Interviewer: The target is an EthD domain-containing protein from Coleophoma: MGVQMVVTIWRKDGMSREEFIDYWTKIHAPKLMNSVPALKKYVTKYTQHPLKSVETTSSEEPDGVAVFTADSKEDLDMVFQSKEFFEHVAPDNENYVKEMKTIILSDDEMVTVYERDPK

The starting nanobody, numbered sequentially along its chain, is: QVQLVESGGGSVQAGGSLRLSCAASGSTLSSYVMGWFRQAPGKEREGVAALFARGGNTYYADSVKGRFTVSLDNAKNTVYLQMNSLKPEDTALYYCAAGSAYLWNPFRPSQYDYWGQGTQVTVSA

Predicted starting complex, target first:
């Protein structure tokens, strides 16, 4: 029925996890929501998952996960390949991101192992 | 799996032109971001140009803007880099790369999943 784009994010060197979470949630996300008109048209849900409760001493551990839900991969393309994204949002990643890794999960390829009622 | 093969490299005098080709097999390029990168001896690999196949959007490093043009021929499943007004500082091994449409910086090599073997471009003064 749809797809999820799952983005794993590592914070920029020299930034504390708390500084990363503040920038990501309070600066970056509003910039994305306000600068990319296609987002509200094609993305049905956008969630951020900070890992602030996880103690880490290694820069190899991720600091957050973003999830974008859409009806199709093509709908995600309308957002993340848009001119507005690359003009306004992608450059902002340089202020707080060391690295990102993206995967796409599709409901068509989902295998349900267990699911509790009701449906 | 995408296999990428570059061709069209060679030697040229400053001010000259070359067209690089990147033929893809194993999958169509219609949902990929295609990148051109270059690496001069002793330097890190740097992004030169990128093309988002679906929307047709193109992006260029400042050092090549106005001189280089990236394009896609869907029928031939081939990406081109037209290089005009070449300078000695353009001398490098040039690579074609393909990556997910969801990359955040088209000029970062780590954003790309598939790479060609490279083709040498040498520009003499």
């Amino acid at each position: 029925m749809g797809v999820q784009m799952v983005v794993t994010i590592w914070r920029k060197d020299g930034m504390s996890r708390e500084e990363f979470i503040d920038y990501w949630t309070k600066i970056h996300a509003p910039k994305l929501m306000n600068s990319v008109p296609a987002l509200k048209k094609y993305v049905t849900k956008y969630t951020q998952h900070p890992l602030k409760s996880v103690e880490t001493t290694s820069s190899e551990e991720p600091d957050g996960v973003a999830v974008f839900t859409a009806d199709s991969k093509e709908d995600l393309d309308m957002v993340f390949q848009s001119k507005e994204f690359f003009e306004h949002v992608a450059p902002d990643n340089e202020n707080y991101v060391k690295e990102m890794k993206t995967i796409i999960l599709s409901d068509d390829e989902m295998v349900t192992v267990y699911e509790r009622d009701p449906k | 799996q995408v296999q990428l093969v570059e061709s069209g490299g060679g030697s040229v005098q400053a001010g000259g032109s070359l067209r690089l080709s990147c033929a893809a097999s194993g999958s169509t390029l219609s949902s990929y971001v295609m990148g051109w990168f270059r690496q001069a001896p002793g330097k890190e690999r740097e992004g030169v140009a990128a093309l988002f196949a679906r929307g047709g959007n193109t992006y260029y490093a400042d050092s090549v803007k106005g001189r280089f043009t990236v394009s896609l021929d869907n029928a031939k499943n081939t990406v081109y880099l037209q290089m005009n007004s070449l300078k000695p500082e353009d001398t490098a091994l040039y690579y074609c790369a393909a990556g997910s449409a969801y990359l955040w910086n088209p000029f970062r090599p780590s954003q790309y999943d598939y790479w060609g073997q490279g083709t040498q471009v040498t520009v003499s003064a």

Designer: Every structure here, and every gain, loss or tie in binding, is computed rather than measured.

Interviewer: What happens to predicted binding if we go with Arg54Gly in the binder's CDR2?

Designer: Nothing really; it's roughly unchanged. Arg54 rests against the target's Asp77, while glycine makes no lasting contact. That touch seems to be worth little here, and the starting design remains our template, the best so far.

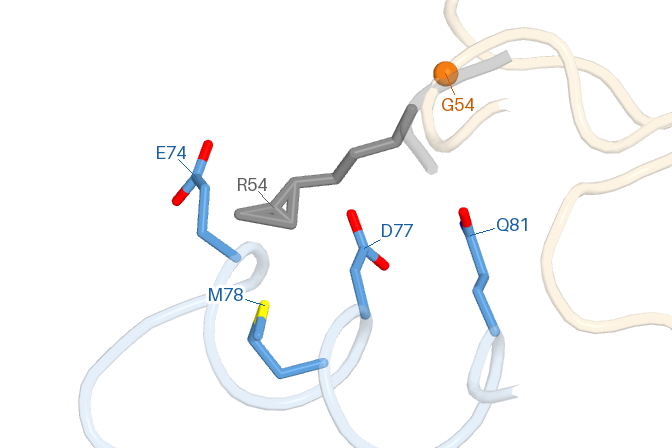
Arg54Gly is shown near the target's Glu74, Asp77, Met78 and Gln81, with the old side chain gray, the new one orange and target residues blue. Dashes in these pictures mark polar contacts in a single prediction; the discussion ignores those that don't recur across predictions.

Interviewer: Describe the change in predicted affinity from Gly55Leu, next door.

Designer: Predicted affinity rises. Glycine only grazes the target's Gln81, whereas leucine lies against both Gln81 and Met78. It probably helps by covering a greasy patch of helix that glycine leaves open. This variant becomes the template.

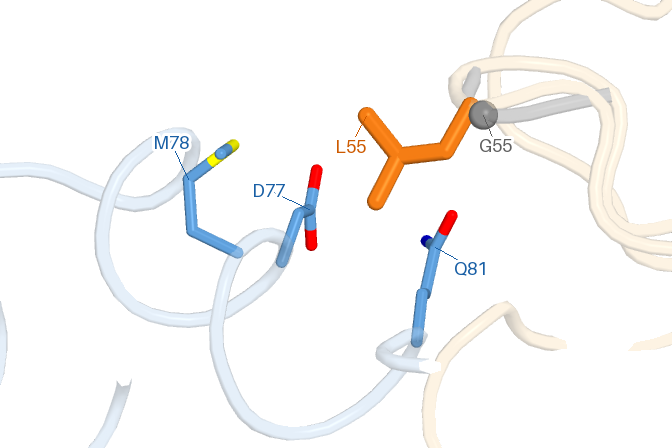
Gly55Leu is shown beside the target's Asp77, Met78 and Gln81.

Interviewer: With Leu55 in place, does Arg54Gly make the binder stickier?

Designer: No, it's predicted to be less sticky. In this template Arg54 lies along the target's Glu74 and Asp77 and forms a salt bridge with Asp77, while glycine just brushes Gln81. The same mutation likely costs more now because there is a charge pair to lose. Arg54 stays.

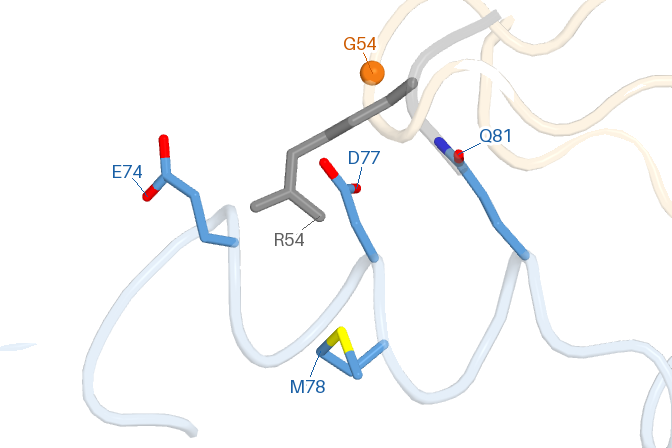
Arg54Gly is shown with the target's Glu74, Asp77, Met78 and Gln81.

Interviewer: What if we go with Asn57Trp, also in CDR2?

Designer: Predicted binding stays about level. Asn57 hydrogen-bonds to the backbone of the target's Gln81. Tryptophan instead leans on Gln81 and Ser82, and the binder's Tyr59 picks up bonds to the backbone of Gln81 and Lys83. It looks like an even trade, so we keep Asn57.

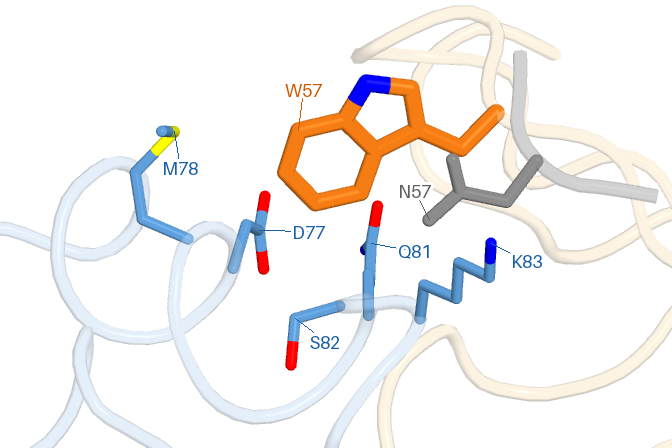
Asn57Trp is shown near the target's Asp77, Met78, Gln81, Ser82 and Lys83.

Interviewer: Describe the effect of Tyr102Ile, in CDR3.

Designer: Predicted affinity rises sharply. Tyrosine hydrogen-bonds to the target's Asp77 and sits against its Thr102 and Ile104, yet isoleucine only skims the target's Phe80 and Phe85. The contacts don't explain the gain. Perhaps the smaller, branched side chain lets the loop settle more comfortably. Ile102 joins the template.

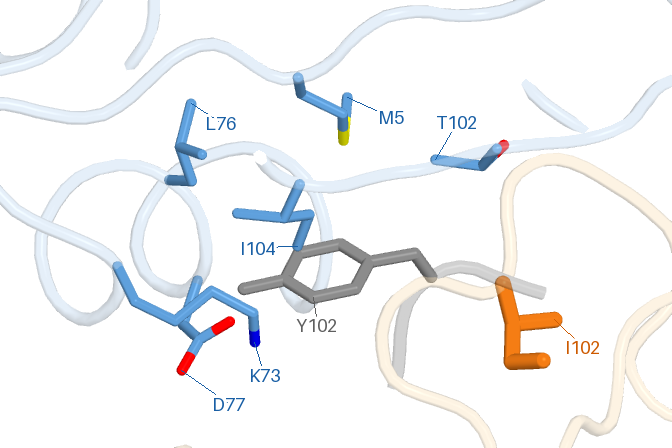
Tyr102Ile is shown among the target's Met5, Lys73, Leu76, Asp77, Thr102 and Ile104.

Interviewer: Does Leu103Gly make the binder stickier?

Designer: No, about equally sticky in the prediction. Leu103 nestles among the target's Met5, Val7, Phe80, Phe85 and Met100, with its backbone bonded to Asn93. Glycine keeps only faint contacts there. However, the binder's Ala101 gains contact with the target's Ile104, and its Gln111 bonds to the backbone of the target's Met100, which may compensate. The template keeps Leu103.

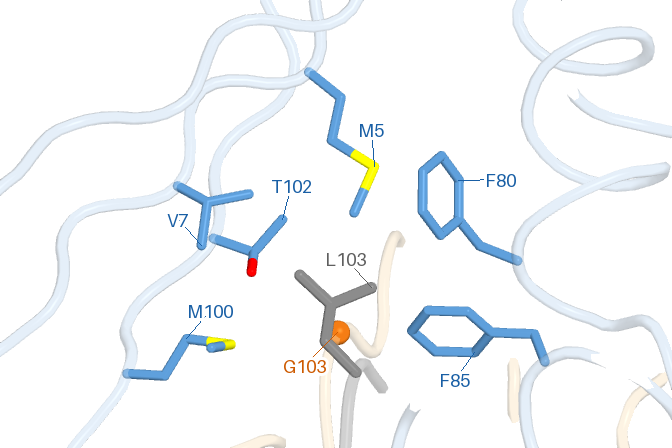
Leu103Gly is shown with the target's Met5, Val7, Phe80, Phe85, Met100 and Thr102.

Interviewer: What happens if we go with Ser100Tyr, earlier in that loop?

Designer: Predicted binding improves. Both residues hydrogen-bond through their backbone to the target's Lys73, but the tyrosine ring also lies against Lys73 and Ile104. An aromatic face suits lysine's long hydrocarbon stem and isoleucine's nonpolar surface. The binder's Ser31 also gains a bond to the target's Asp77. Tyr100 is carried forward.

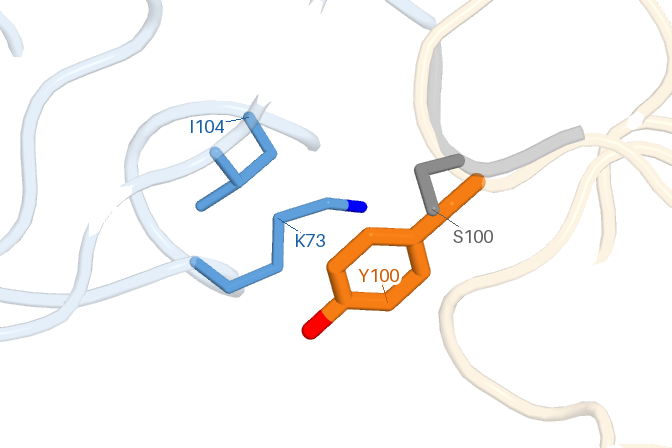
Ser100Tyr is shown beside the target's Lys73 and Ile104.

Interviewer: Describe the change from Phe52Ser and Tyr59Thr together, both in CDR2.

Designer: Predicted affinity goes up. Phe52 rests on the target's Gln81 and Phe86; serine stays against Gln81 and adds a hydrogen bond to it. Tyr59 has only glancing contacts, while threonine settles against Phe86, as does the binder's Val33. Smaller side chains may let this face sit closer, though neither mutation can be credited alone. Both enter the template.

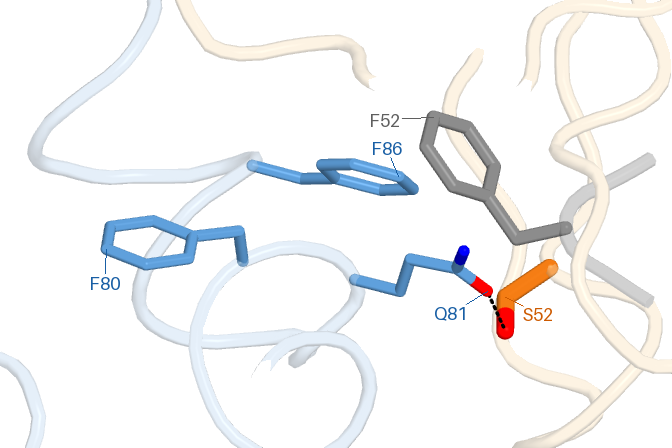
Phe52Ser is shown near the target's Phe80, Gln81 and Phe86.

Interviewer: Does Trp104Ser, in CDR3, make it stickier?

Designer: No, the prediction is less sticky. Trp104 spreads across the target's Asn93 and the stretch from Val97 to Met100, hydrogen-bonding to Glu94 and, through its backbone, to Asn93. Serine hardly reaches the target, and the binder's Val33 and Thr59 lose their hold on Phe86. The broad ring appears to be an anchor, and it stays.

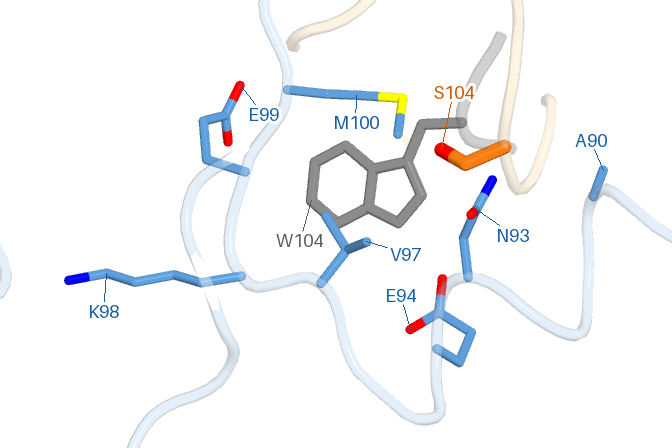
Trp104Ser is shown with the target's Ala90, Asn93, Glu94, Val97, Lys98, Glu99 and Met100.

Interviewer: What happens if we go with Thr59Asn?

Designer: Predicted binding gets weaker. Threonine sits against the target's Phe86, which asparagine only grazes. Threonine's methyl group probably suits that ring better than a polar amide does. We keep Thr59.

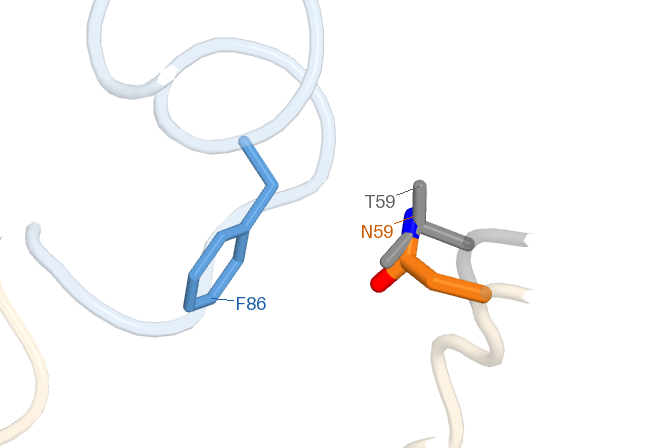
Thr59Asn is shown beside the target's Phe86.

Interviewer: Describe the effect of Ser31Glu in CDR1 combined with Tyr100Met.

Designer: Predicted affinity falls. Ser31 hydrogen-bonds to the target's Asp77 and, through its backbone, to Lys73 and Gln81; glutamate holds none of these. Methionine gives up Tyr100's backbone bond and its snug fit against Lys73 and Ile104. Repulsion between glutamate and the acidic helix is plausible, as is a cost for losing the ring, but the two can't be separated. Neither mutation is kept.

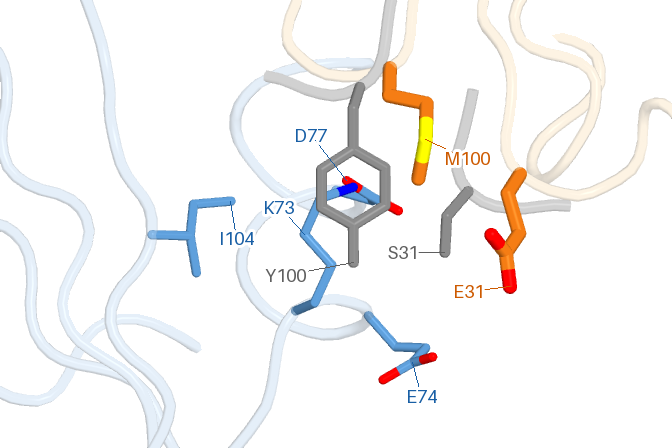
Ser31Glu and Tyr100Met are shown near the target's Lys73, Glu74, Asp77 and Ile104.

Interviewer: Does Ser31Asn with Trp104Gly make the binder stickier?

Designer: No, it's predicted to be far less sticky. Asn31 retains the backbone bond to the target's Lys73 but drops those to Asp77 and Gln81. Glycine gives up tryptophan's hydrogen bonds and broad coverage. That fits the loss seen with Trp104Ser, although Ser31Asn may share the blame. The template stands.

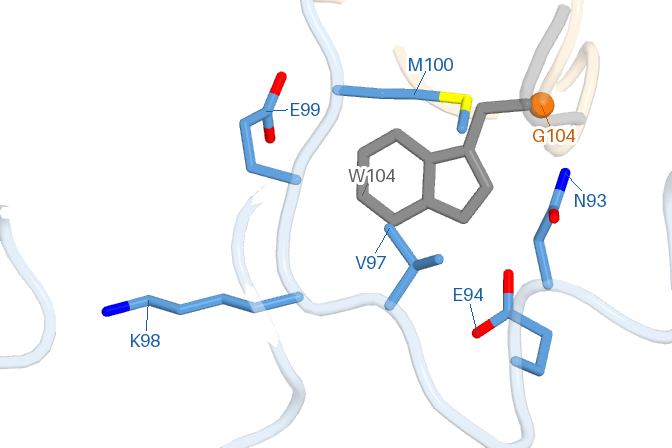
Trp104Gly is shown with the target's Asn93, Glu94, Val97, Lys98, Glu99 and Met100.

Interviewer: What if we go with Leu55Phe?

Designer: Predicted binding gets much weaker. Both side chains touch the target's Met78, Gln81 and Ser82, and farther away the binder's Ala101 loses the target's Ile104. So small a change in contacts doesn't account for the drop. A rigid ring may fit this helix less well than leucine, which we keep.

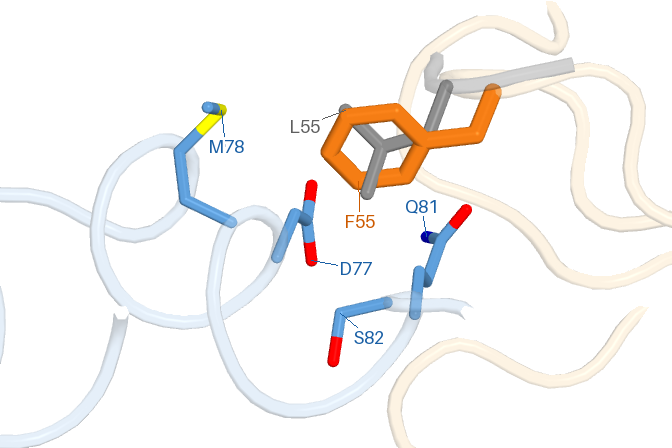
Leu55Phe is shown beside the target's Asp77, Met78, Gln81 and Ser82.

Interviewer: Describe the change from Ser30Ala in CDR1 plus Ala101Asp in CDR3.

Designer: Predicted affinity falls steeply. Alanine loses Ser30's faint touch on the target's Asp77. Asp101 meets the target's Thr102 and Ile104 just as Ala101 does, but puts a charge against a largely nonpolar surface. The binder's Ser31 also loses its bonds to Lys73 and Asp77. I suspect the cost of burying that charge, though no variant isolates it. Both mutations are dropped.

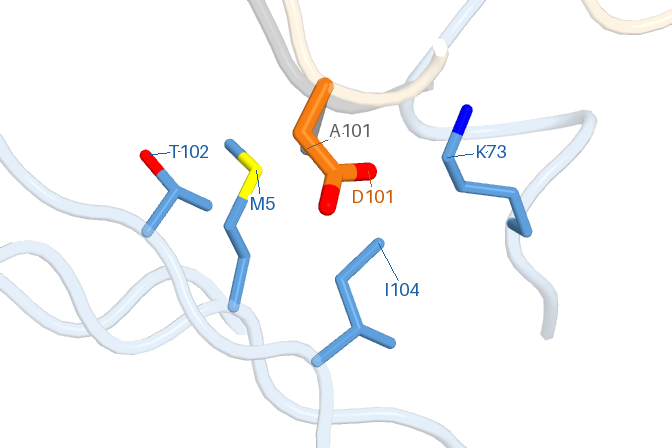
Ala101Asp is shown near the target's Met5, Lys73, Thr102 and Ile104.

Interviewer: On the current template, does Leu103Gly make the binder stickier?

Designer: Yes, it's predicted to be stickier. Leucine's contacts with the target's Met5, Phe80 and Phe85 go, but this time glycine preserves the backbone bond to Asn93, and the binder's Asn105 gains contact with Ala90. The template has acquired Tyr100, Ser52 and Thr59 since the earlier tie, and in that setting glycine's flexibility may help the loop fit. Gly103 is adopted.

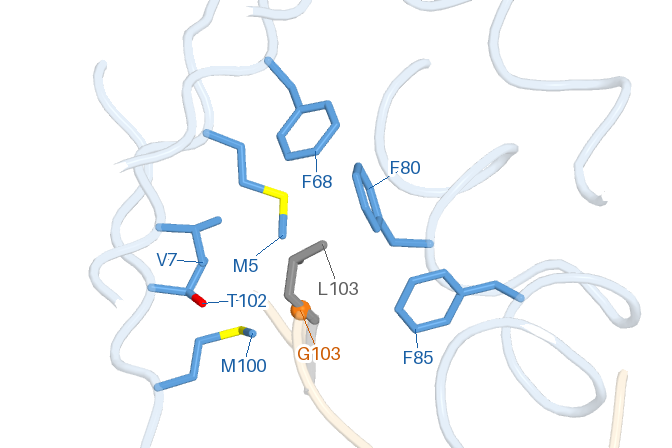
Leu103Gly is shown among the target's Met5, Val7, Phe68, Phe80, Phe85, Met100 and Thr102.

Interviewer: What happens if we go with Leu55Tyr?

Designer: Predicted binding weakens greatly. Tyrosine keeps leucine's contacts with the target's Met78 and Gln81 and extends to Asp77. Meanwhile the binder's Arg54 stops lying against Asp77, and Ser31 loses its backbone bonds to Lys73 and Gln81. As with phenylalanine, a ring seems a poor fit, here perhaps crowding its neighbors. Leu55 stays.

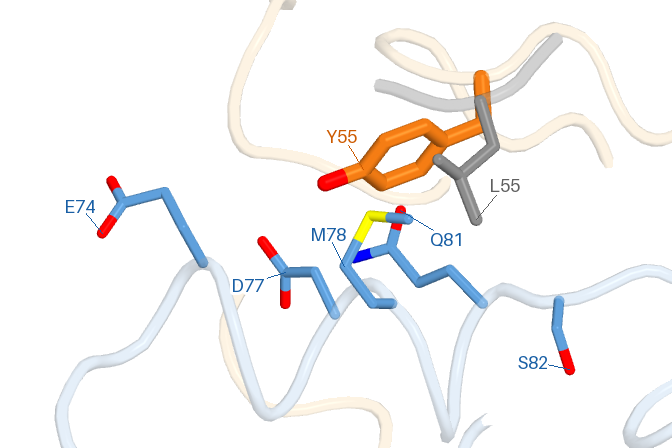
Leu55Tyr is shown with the target's Glu74, Asp77, Met78, Gln81 and Ser82.

Interviewer: Which design comes out best overall?

Designer: The one carrying Phe52Ser, Gly55Leu, Tyr59Thr, Ser100Tyr, Tyr102Ile and Leu103Gly. It is predicted to bind far better than the starting design, with a confidently modelled interface.

Its sequence is: QVQLVESGGGSVQAGGSLRLSCAASGSTLSSYVMGWFRQAPGKEREGVAALSARLGNTTYADSVKGRFTVSLDNAKNTVYLQMNSLKPEDTALYYCAAGYAIGWNPFRPSQYDYWGQGTQVTVSA

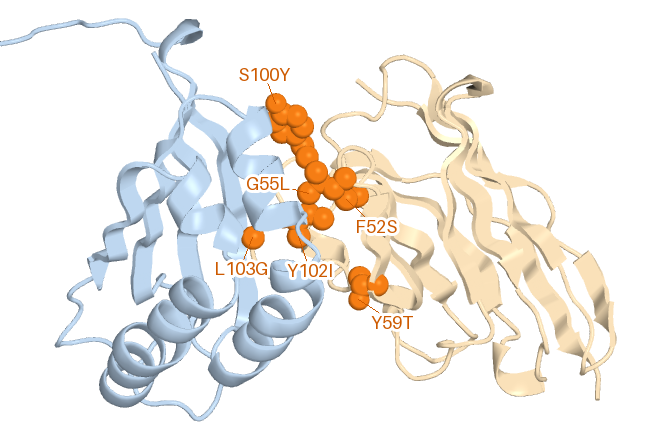
The final complex is shown with the target pale blue, the binder pale orange and the side chains that differ from the start as orange spheres.

Interviewer: What does this target want from a binder?

Designer: Along the target's helical surface from Lys73 to Phe86, the predictions favor a positive Arg54 to pair with Glu74 and Asp77, and a medium-sized aliphatic Leu55 against Met78 and Gln81. Small residues complete that face: Ser31 and Ser52 hydrogen-bond to the target, and Thr59 meets its Phe86.

In CDR3, they favor an aromatic Tyr100 against the target's Lys73 and Ile104, and a broad Trp104 across its Asn93 and Val97 to Met100, with the binder's Asn105 and Arg108 engaging Glu94 nearby. Between the two rings they prefer a small, uncharged Ala101, isoleucine over tyrosine at 102 and, once the other mutations are present, glycine at 103.

They disfavor rings at binder position 55, asparagine at 59, and shrinking Trp104 or a salt-bridged Arg54. Acidic residues at 31 and 101 also look unwise, though that evidence comes only from paired mutations. More contact is not always predicted to be better, and a mutation that is neutral on one template can matter on another.